# Mutational analysis of a minibinder against cysteine dioxygenase type I

The surface covered by the binder is a mixed patch of cysteine dioxygenase type I, the enzyme that oxidizes cysteine to cysteine sulfinic acid. One helix, two strands and several loops contribute to it, and it combines greasy side chains with charged and polar ones. The binder is an 86-residue minibinder. All structures and outcomes here are computed, not measured, so every statement about binding is a prediction.

Target sequence: MSIDLAATAPASAPAEDPRPPLSPNALRRIVRDLAERPERWLHRVRLSGEDRWYERLELAADYEVWLISWLPGQSTGFHDHGGSRGAFTVALGELEELALAGPEHGLTVRRLASGSERAFGPQYLHDVRNTSQGPAVTLHAYSPPLDEMSRYELRAAGLVQTATEGPEQW

Starting binder sequence: MLEELIEKYRKALEEAAKDPEKNSDEIFELIEKAVREVEREIYERNGKKVRFPLLDSKVWEVFKDNPPALVEFVIDVLSRLAEAVR

Modelled complex:
């Protein structure tokens, strides 16, 4: 029995020049293409009982890619993406997404079966949860790479911002 | 063949999972054996060292009341790894 810990990719290269961010559709293609090549990531997946497990697979000047696993009961909580656009795909298992499309729209609940893809703009708030009975694995892309993330709690009066985090907290 | 190896373990795991309270230790042992044999076969066929994530006691605690859900995931992952290295 052995554990092969994938080396944490150093986040040593911030963007060196201003590039326009990738569109949500471009990010969706990145995660779709990666999901179709499991030899590139599946061996790196870990399961963690304490919290979601996650690892950054790629960091480029204009985007990054993360690999995340989810045991039953694990969730992100409501959060934004600090102005970054994003996309993700459920490569294994299934998840549930709770999302707010904007202040004038209600809560949307989506069941995300294996193969499901989501792409979203810079203002998107959501909570992604594993409400199923088995593990799930997802691939996520963000552009620009995440620099900041605010956390929210859903209360009777609506979403209340409770924290703002940077990469040093991740 | 990797497919035949995985099918052998799928059948054994599904049978053991019919009584997960009695067969919990057997299920964990079968998962570890399946992972090790698949890793060895991939190394022997492709020269690649692949390490499937080991399941620790905290993961087992999550699934001790529903071992079949973990079994299904492990078999799915192993099958996908076999397809990917074909």
């Amino acid at each position: 029995m052995s554990i092969d810990l994938a080396a944490t990719a150093p986040a040593s290269a911030p963007a060196e020049d201003p590039r326009p961010p990738l569109s949500p559709n471009a990010l969706r293609r990145i995660v779709r293409d990666l999901a179709e090549r499991p030899e590139r990531w599946l061996h790196r997946v870990r399961l963690s009982g304490e919290d979601r497990w996650y690892e950054r697979l790629e960091l480029a000047a204009d985007y990054e890619v993360w690999l995340i696993s989810w045991l039953p009961g694990q969730s992100t909580g409501f959060h934004d993406h600090g102005g970054s656009r994003g996309a993700f795909t459920v490569a294994l298992g299934e998840l549930e997404e709770l999302a707010l499309a904007g202040p004038e729209h209600g809560l949307t609940v989506r069941r995300l079966a294996s193969g499901s893809e989501r792409a979203f703009g810079p203002q998107y708030l959501h909570d992604v949860r594993n409400t199923s009975q088995g593990p799930a694995v997802t691939l996520h892309a963000y552009s620009p790479p995440l620099d900041e993330m605010s956390r929210y709690e859903l209360r009777a009066a609506g979403l209340v911002q409770t924290a703002t985090e940077g990469p040093e907290q991740w | 063949m990797l497919e035949e190896l995985i099918e052998k373990y799928r059948k054994a795991l599904e049978e053991a999972a019919k009584d997960p309270e009695k067969n919990s230790d057997e299920i964990f042992e079968l998962i570890e054996k399946a992972v090790r044999e698949v890793e060895r076969e991939i190394y022997e066929r492709n020269g690649k060292k692949v390490r499937f994530p080991l399941l620790d006691s905290k993961v087992w605690e999550v699934f001790k009341d529903n071992p079949p859900a973990l079994v299904e995931f492990v078999i799915d992952v192993l099958s996908r790894l076999a397809e990917a290295v074909r």

On the target, the patch comprises P38, E39, L42 and H43 in a helix, L92 and V137 in strands, and the loop residues V45 to E50, L71, P72 and Q133 to P135. On the starting binder, helix 4 supplies F73, V77, R80, L81 and A84, and helix 3 supplies V59, V62 and F63. The loop residues V50, P53, K58 and N66 complete the interface. F73 sits against target L47, L92, P135 and V137, while K58 forms a salt bridge with target E50.

## 1. Mutant A84I

The mutation is near the end of binder helix 4, where A84 touches only target E39. The mutant is predicted to bind better than the starting design and becomes the template. I84 still contacts E39 and now also reaches P38 and L42. A likely reason is that the larger nonpolar side chain covers more of the nonpolar surface there.

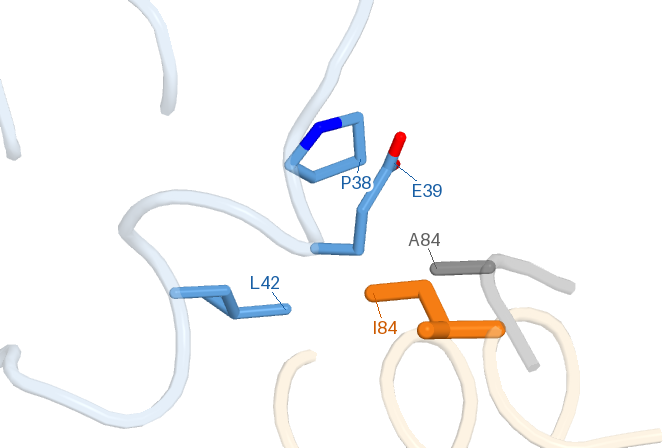
Close-up of A84I, with the old side chain in gray, the new one in orange and target residues P38, E39 and L42 in blue. Dashes in these pictures mark polar contacts in a single prediction; only those that persist from model to model count as bonds in the text.

## 2. Mutant F52M/L55K/F73L/I84V

Four binder positions change. In the loop, F52 lightly touches target H43 and R46, and L55 has no lasting contact. In helix 4, F73 lies against L47, L92, P135 and V137, and I84 against P38, E39 and L42. Together the mutations are predicted to be severely damaging, and the template is kept. The model gives no reliable placement of this mutant, so no new contacts can be read. Loss of the aromatic ring at F73 may contribute, but the four effects cannot be separated.

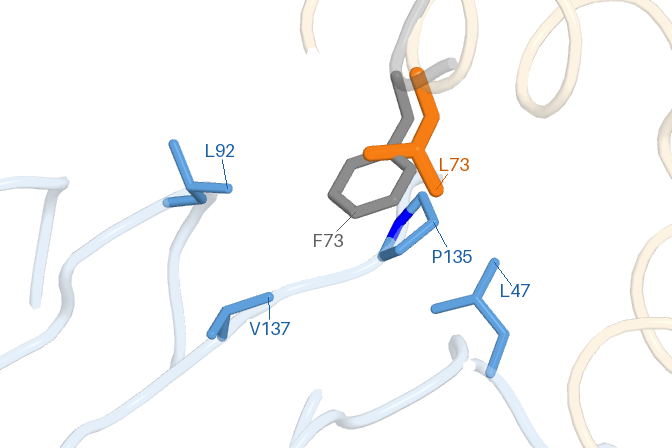
Close-up of F73L, with the variant laid onto the earlier design's pose and target residues L47, L92, P135 and V137 drawn.

## 3. Mutant N66D/R80Q

N66, in a binder loop, hydrogen-bonds to target Q133. R80, in helix 4, lies along target L42 and L92. With both mutated, predicted affinity falls sharply, and the template stays. Again the binder has no trustworthy modelled position. One mutation adds a negative charge and the other removes a positive one, which may matter, though neither is tested alone.

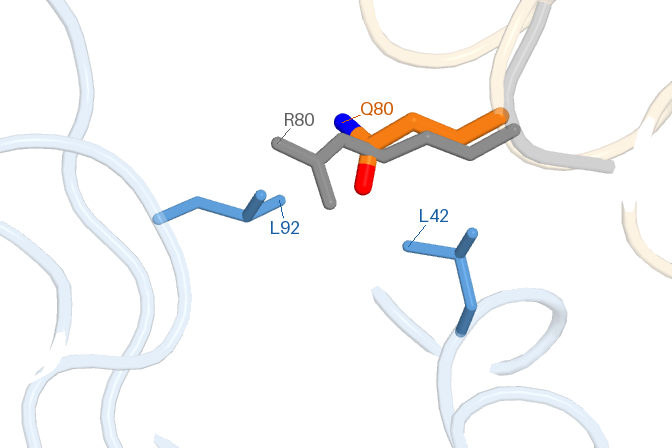
Close-up of R80Q, with the variant laid onto the earlier design's pose and target residues L42 and L92 drawn.

## 4. Mutant P53E/W60Y/R80K/L81I

In the template, loop residue P53 rests on target R46, W60 in helix 3 has no lasting target contact, R80 covers L42 and L92, and L81 meets L42. The combination is tolerated: predicted binding is essentially unchanged, and the template is retained. E53 stays against R46 and adds a hydrogen bond to it from its own backbone. K80 keeps L92 but loses L42, I81 keeps L42, and Y60 remains without contact. The replacements at 80 and 81 preserve charge and greasiness respectively, which may be why the set does little harm.

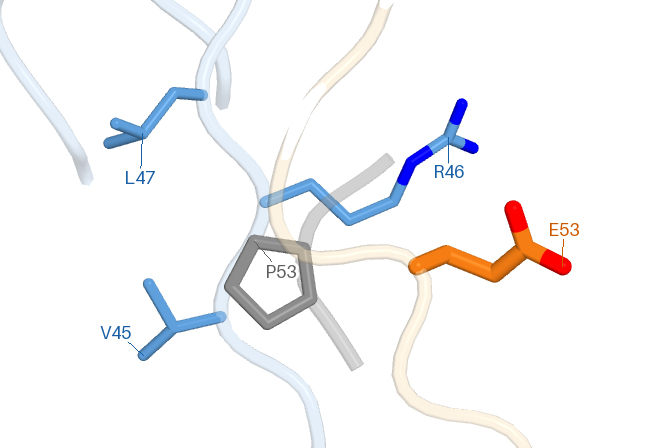
Close-up of P53E, with target residues V45, R46 and L47 drawn.

## 5. Mutant L55M

This single mutation is in the binder loop before helix 3, where L55 makes no lasting contact with the target. By the model, the mutant is about as likely to bind as the template, which remains in place. M55 only grazes target L47. Exchanging one nonpolar side chain for another at the edge of the interface plausibly changes little.

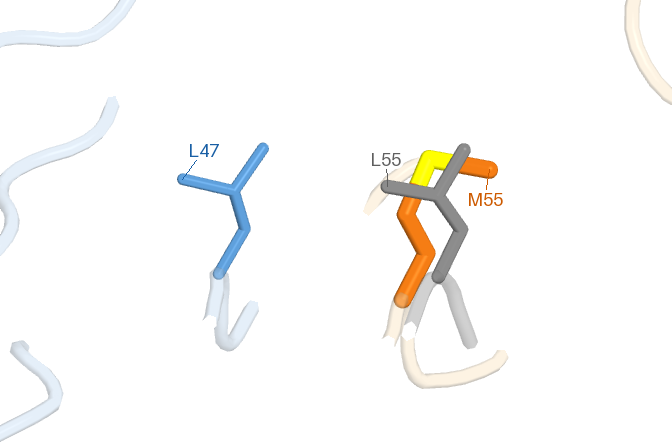
Close-up of L55M, with target residue L47 drawn.

## 6. Mutant K58M/V59M

The two mutations are neighbors at the start of binder helix 3. K58 contacts target G49 and E50 and forms a salt bridge with E50, while V59 sits against L47, S48 and L71. The pair is predicted to be strongly damaging, and the template is not replaced. M58 turns to L47, and M59 keeps only a light touch on that residue. The whole binder also shifts: V50 trades H43 for E39, F63 loses L71 and P72, and K48 gains a salt bridge with E39. Loss of the positive charge facing E50 is a likely factor, although the pair does not isolate it.

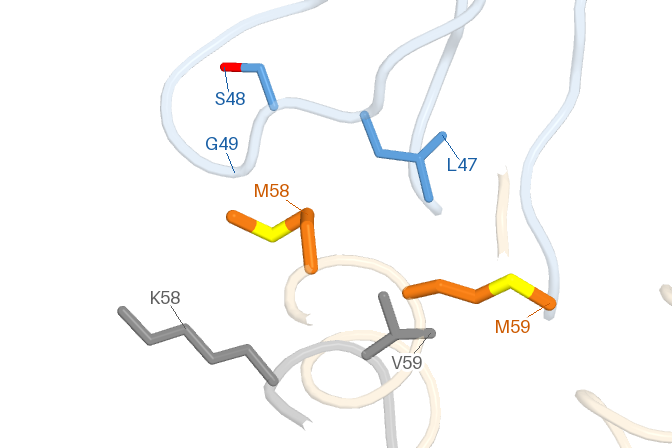
Close-up of K58M and V59M, with the old binder laid onto the new pose and target residues L47, S48 and G49 drawn.

## 7. Mutant F73V

F73 is changed alone. Its ring in binder helix 4 contacts target L47, L92, P135 and V137. Predicted binding is greatly reduced, and the template is unchanged. No dependable pose emerges for V73, so its contacts are unknown. Valine is nonpolar but smaller and not aromatic, and probably cannot fill the space the phenylalanine occupies.

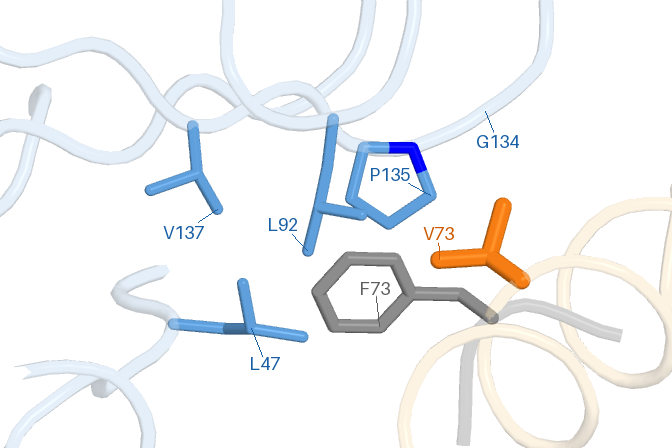
Close-up of F73V, with target residues L47, L92, G134, P135 and V137 drawn.

## 8. Mutant E21K/R51N

Both mutations are in binder loops. E21 has no lasting target contact, and R51 lightly touches target H43 and R46. Predicted affinity rises, and the double mutant becomes the new template. K21 is still without contact, while N51 skims H43, R44 and V45. Removing a positive charge near R46 may help, but the contacts are slight and do not explain the gain, nor can it be assigned to either mutation.

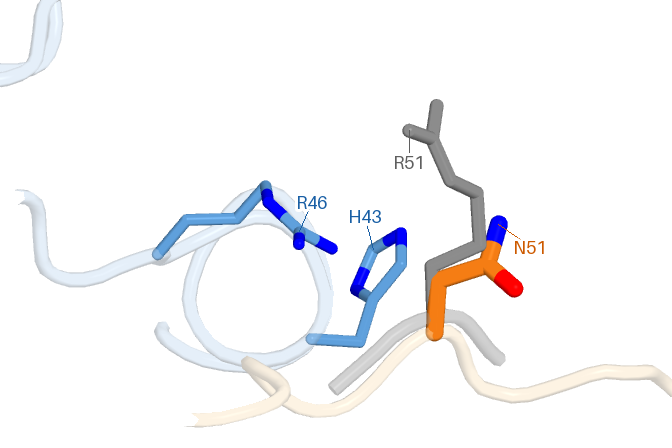
Close-up of R51N, with target residues H43 and R46 drawn.

## 9. Mutant L54I/A69S/L70F/F73L

Loop residue L54 grazes target R46. In helix 4, A69 touches Q133, L70 lightly meets L47 and P135, and F73 holds its four-residue contact with L47, L92, P135 and V137. This mutant is much less likely to bind, by the model, and the template stands. It has no reliable pose. The smaller, non-aromatic side chain at 73 is a plausible cause, but three other mutations accompany it.

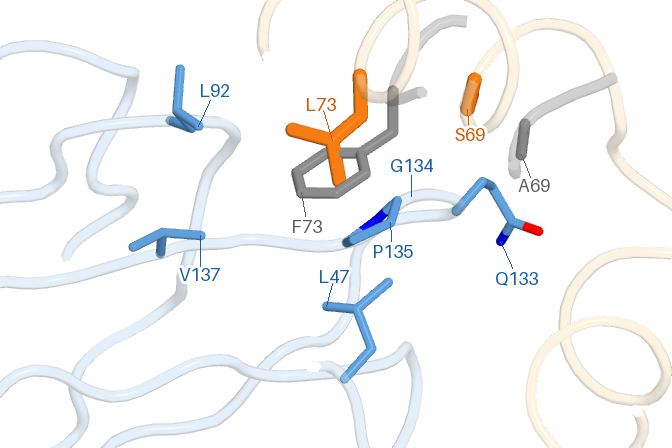
Close-up of F73L and A69S, with target residues L47, L92, Q133, G134, P135 and V137 drawn.

## 10. Mutant N51S/V59N/A69H/L70M

In the template, N51 skims target H43, R44 and V45, V59 covers L47, S48 and L71, A69 touches Q133, and L70 lightly meets L47 and P135. The combination is predicted to be damaging, and the template is kept. S51 reaches only H43, N59 only L47 and M70 only P135, while H69 keeps Q133. The pose shifts, bringing F52 to L42 and H43 and L54 to L42, but K58 loses G49, E50 and its salt bridge. Placing polar asparagine where valine met L71 may contribute; the individual effects remain unresolved.

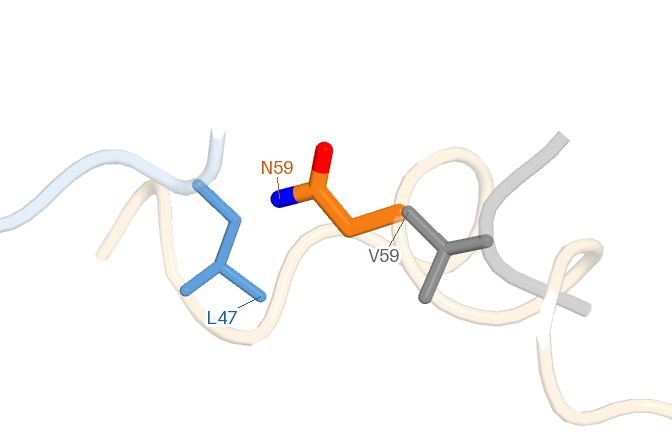
Close-up of V59N, with the old binder laid onto the new pose and target residue L47 drawn.

## 11. Mutant K58L

Here K58 is changed alone, removing the residue that contacts target G49 and E50 and forms the salt bridge with E50. The mutation is predicted to be highly damaging, so the template carries on. L58 has no lasting contact. Nearby, V59 loses S48 and L71. F52 gains H43, and the R80 side chain leaves L42 to hydrogen-bond to the backbones of A35 and A91. The simplest inference is that an uncharged leucine cannot replace lysine's attraction to E50.

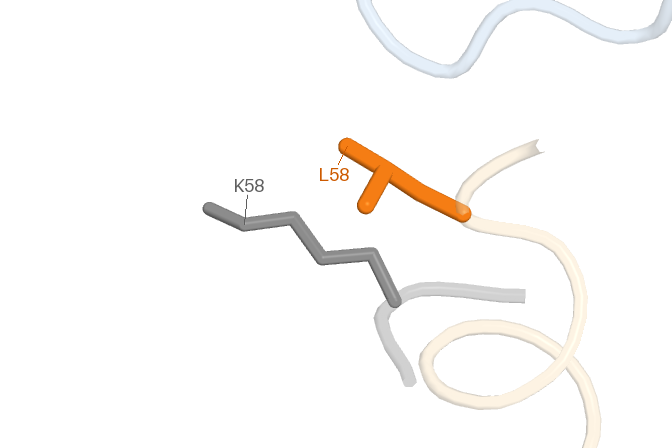
Close-up of K58L, with the old binder laid onto the new pose and no target residue close enough to be drawn.

## 12. Mutant P53G/R80K

P53 touches target V45 and R46 from the binder loop, and R80 contacts L42 and L92 from helix 4. Predicted binding is unchanged within the model's resolution, and the template stays. G53 just reaches L47, while L54 gains contact with the same residue. K80 keeps both L42 and L92, consistent with lysine sharing arginine's length and positive charge.

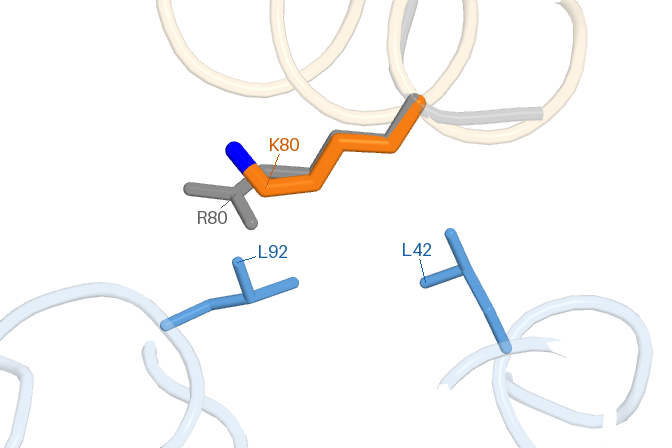
Close-up of R80K, with target residues L42 and L92 drawn.

## 13. Mutant V62K/L70F/F73Y/L81E

All four positions face the target: V62 meets L71, L70 lightly touches L47 and P135, F73 contacts L47, L92, P135 and V137, and L81 contacts L42 and H43. Together the mutations are predicted to be severely damaging, leaving the template in place. No reliable pose is available. Two charged side chains replace nonpolar ones, and tyrosine adds a polar group at 73; any of these could be costly in a greasy setting.

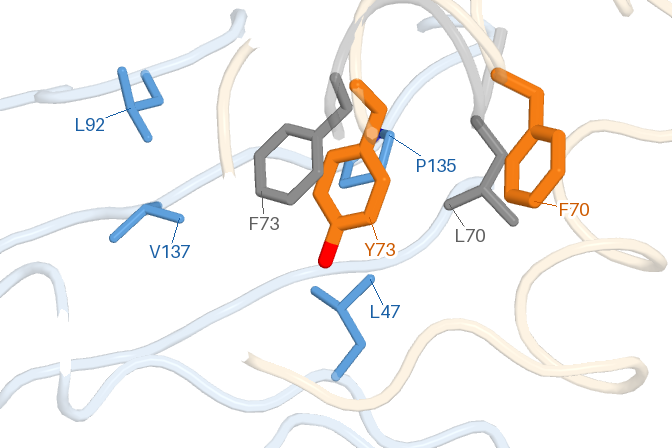
Close-up of F73Y and L70F, with the variant laid onto the earlier design's pose and target residues L47, L92, P135 and V137 drawn.

## 14. Mutant L54M/K58R/F63M/V77A

L54 grazes target R46, K58 pairs with E50 and touches G49, F63 covers L71, P72 and P135, and V77 sits on L42. Predicted affinity drops steeply, and the template is retained. R58 still touches E50, but without the salt bridge or the G49 contact. M63 loses L71, A77 only grazes L42, and L81 loses H43. M54 gains a backbone-to-backbone hydrogen bond with L47, N66 touches Q133, and the R80 side chain bonds to the backbone of A91. Reduced nonpolar coverage is a reasonable explanation, though no single mutation can be blamed.

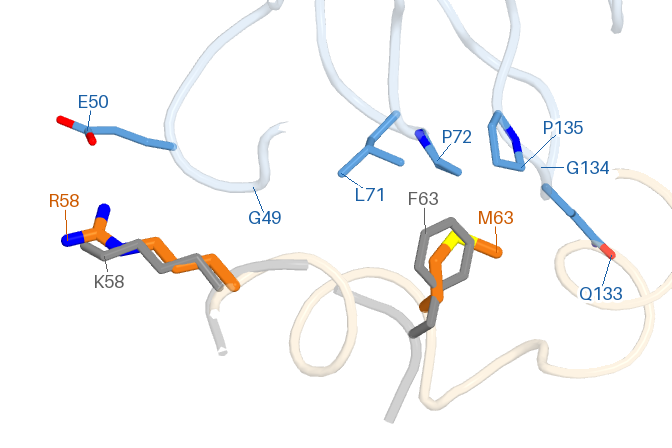
Close-up of F63M and K58R, with target residues G49, E50, L71, P72, Q133, G134 and P135 drawn.

## 15. Mutant P53G

This mutant changes only P53, the loop residue resting on target V45 and R46. The mutation is tolerated, with predicted affinity about level, and the template does not change. G53 makes only slight contact with R46 and L47. The proline side chain therefore seems to contribute little.

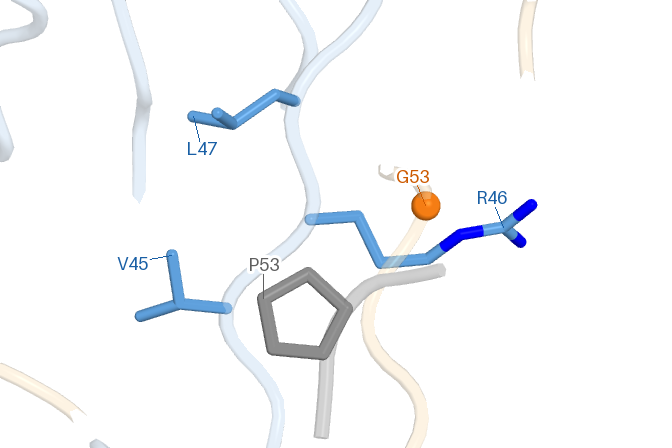
Close-up of P53G, with target residues V45, R46 and L47 drawn.

## 16. Mutant R86D

R86 is the last binder residue and has no lasting target contact. Reversing its charge leaves predicted binding essentially where it was, and the template is kept. D86 makes no lasting contact either, which fits a position outside the interface.

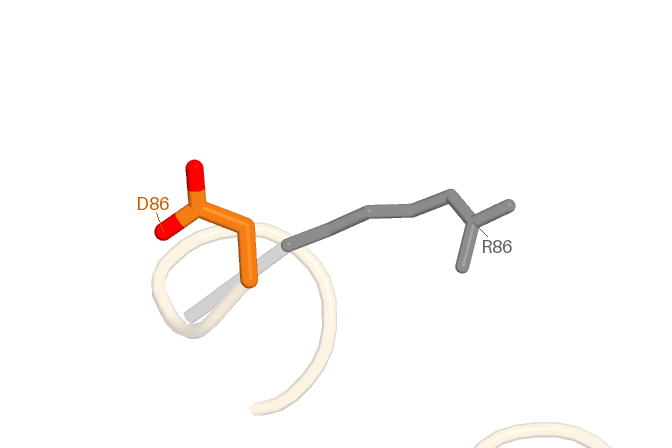
Close-up of R86D, with no target residue close enough to be drawn.

## 17. Mutant V50I/P53G/D56E/S79F

Three mutations are in the binder loops and one is in helix 4. V50 contacts target H43, P53 contacts V45 and R46, D56 just touches G49, and S79 has no lasting contact. The mutant is predicted to be advantageous and becomes the template. E56 now contacts R46, L47 and S48, with a salt bridge to R46 and a backbone-to-backbone hydrogen bond with L47. I50 keeps H43, G53 grazes R46, and F79 stays without contact. Elsewhere, the N51 backbone hydrogen-bonds to R46, F52 reaches H43 and L54 reaches V45. The longer acidic side chain at 56 may help by pairing with R46, but the gain belongs to the combination.

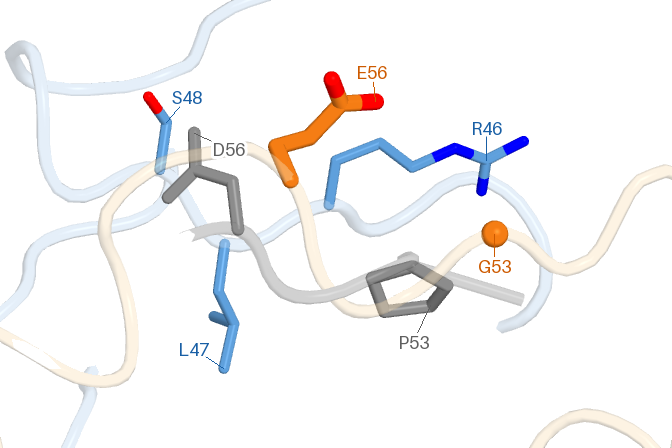
Close-up of D56E and P53G, with the old binder laid onto the new pose and target residues R46, L47 and S48 drawn.

## 18. Mutant V59T

V59, in binder helix 3, contacts target L47, S48 and L71. Changing it alone is predicted to be neutral, and the template remains. The T59 side chain hydrogen-bonds to the backbone of L47, which may offset the nonpolar contact it gives up.

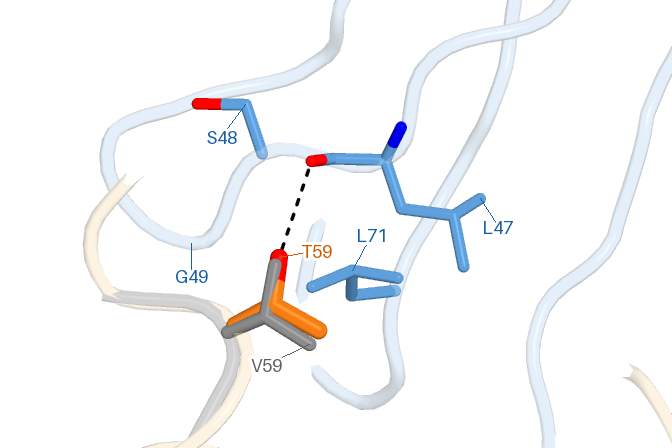
Close-up of V59T, with target residues L47, S48, G49 and L71 drawn.

## Final design

The best design overall is the template from mutant 17, which carries A84I, E21K, R51N, V50I, P53G, D56E and S79F. Its predicted binding is far better than that of the starting design.

Final binder sequence: MLEELIEKYRKALEEAAKDPKKNSDEIFELIEKAVREVEREIYERNGKKINFGLLESKVWEVFKDNPPALVEFVIDVLFRLAEIVR

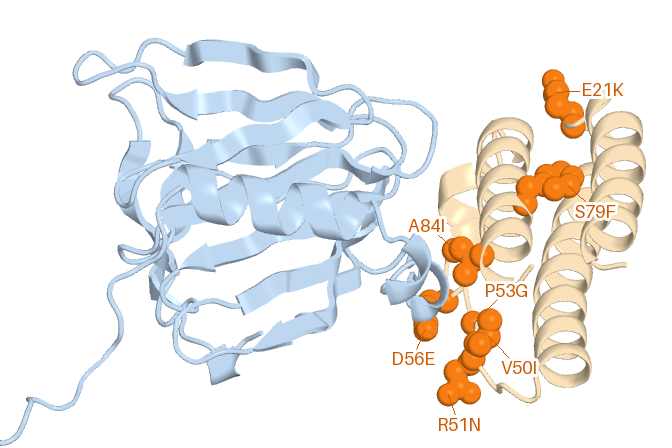
The whole final complex, with the target in pale blue, the binder in pale orange and the side chains that differ from the start as orange spheres.

## What this target wants from a binder

The predictions favor a large aromatic side chain at binder position 73, against target L47, L92, P135 and V137. Valine alone is heavily penalized there, and leucine and tyrosine appear only in combinations that fail. They also favor lysine at 58, facing E50: leucine alone is strongly damaging, while methionine and arginine fail in company, so their own effects remain uncertain.

At the end of helix 4, isoleucine at 84 is favored over alanine, because it reaches P38 and L42 as well as E39. Position 81 appears to accept leucine or isoleucine against L42; glutamate there is unproven, having been tried only in a failing set. A long, positively charged residue suits position 80, where lysine is tolerated in two combinations.

Around the target loop, glutamate at 56 is promising for its predicted salt bridge with R46, though its benefit is not isolated. Position 59 accepts valine or threonine, while 53 is permissive, with glycine tolerated alone. Positions 62 and 63 supply nonpolar contact with L71, and 63 also reaches P72 and P135, so keeping them nonpolar is the cautious choice.

What the predictions advise against is shrinking the ring at 73 or removing the charge at 58. Changing several contact residues at once also carries risk, and it hides which change matters.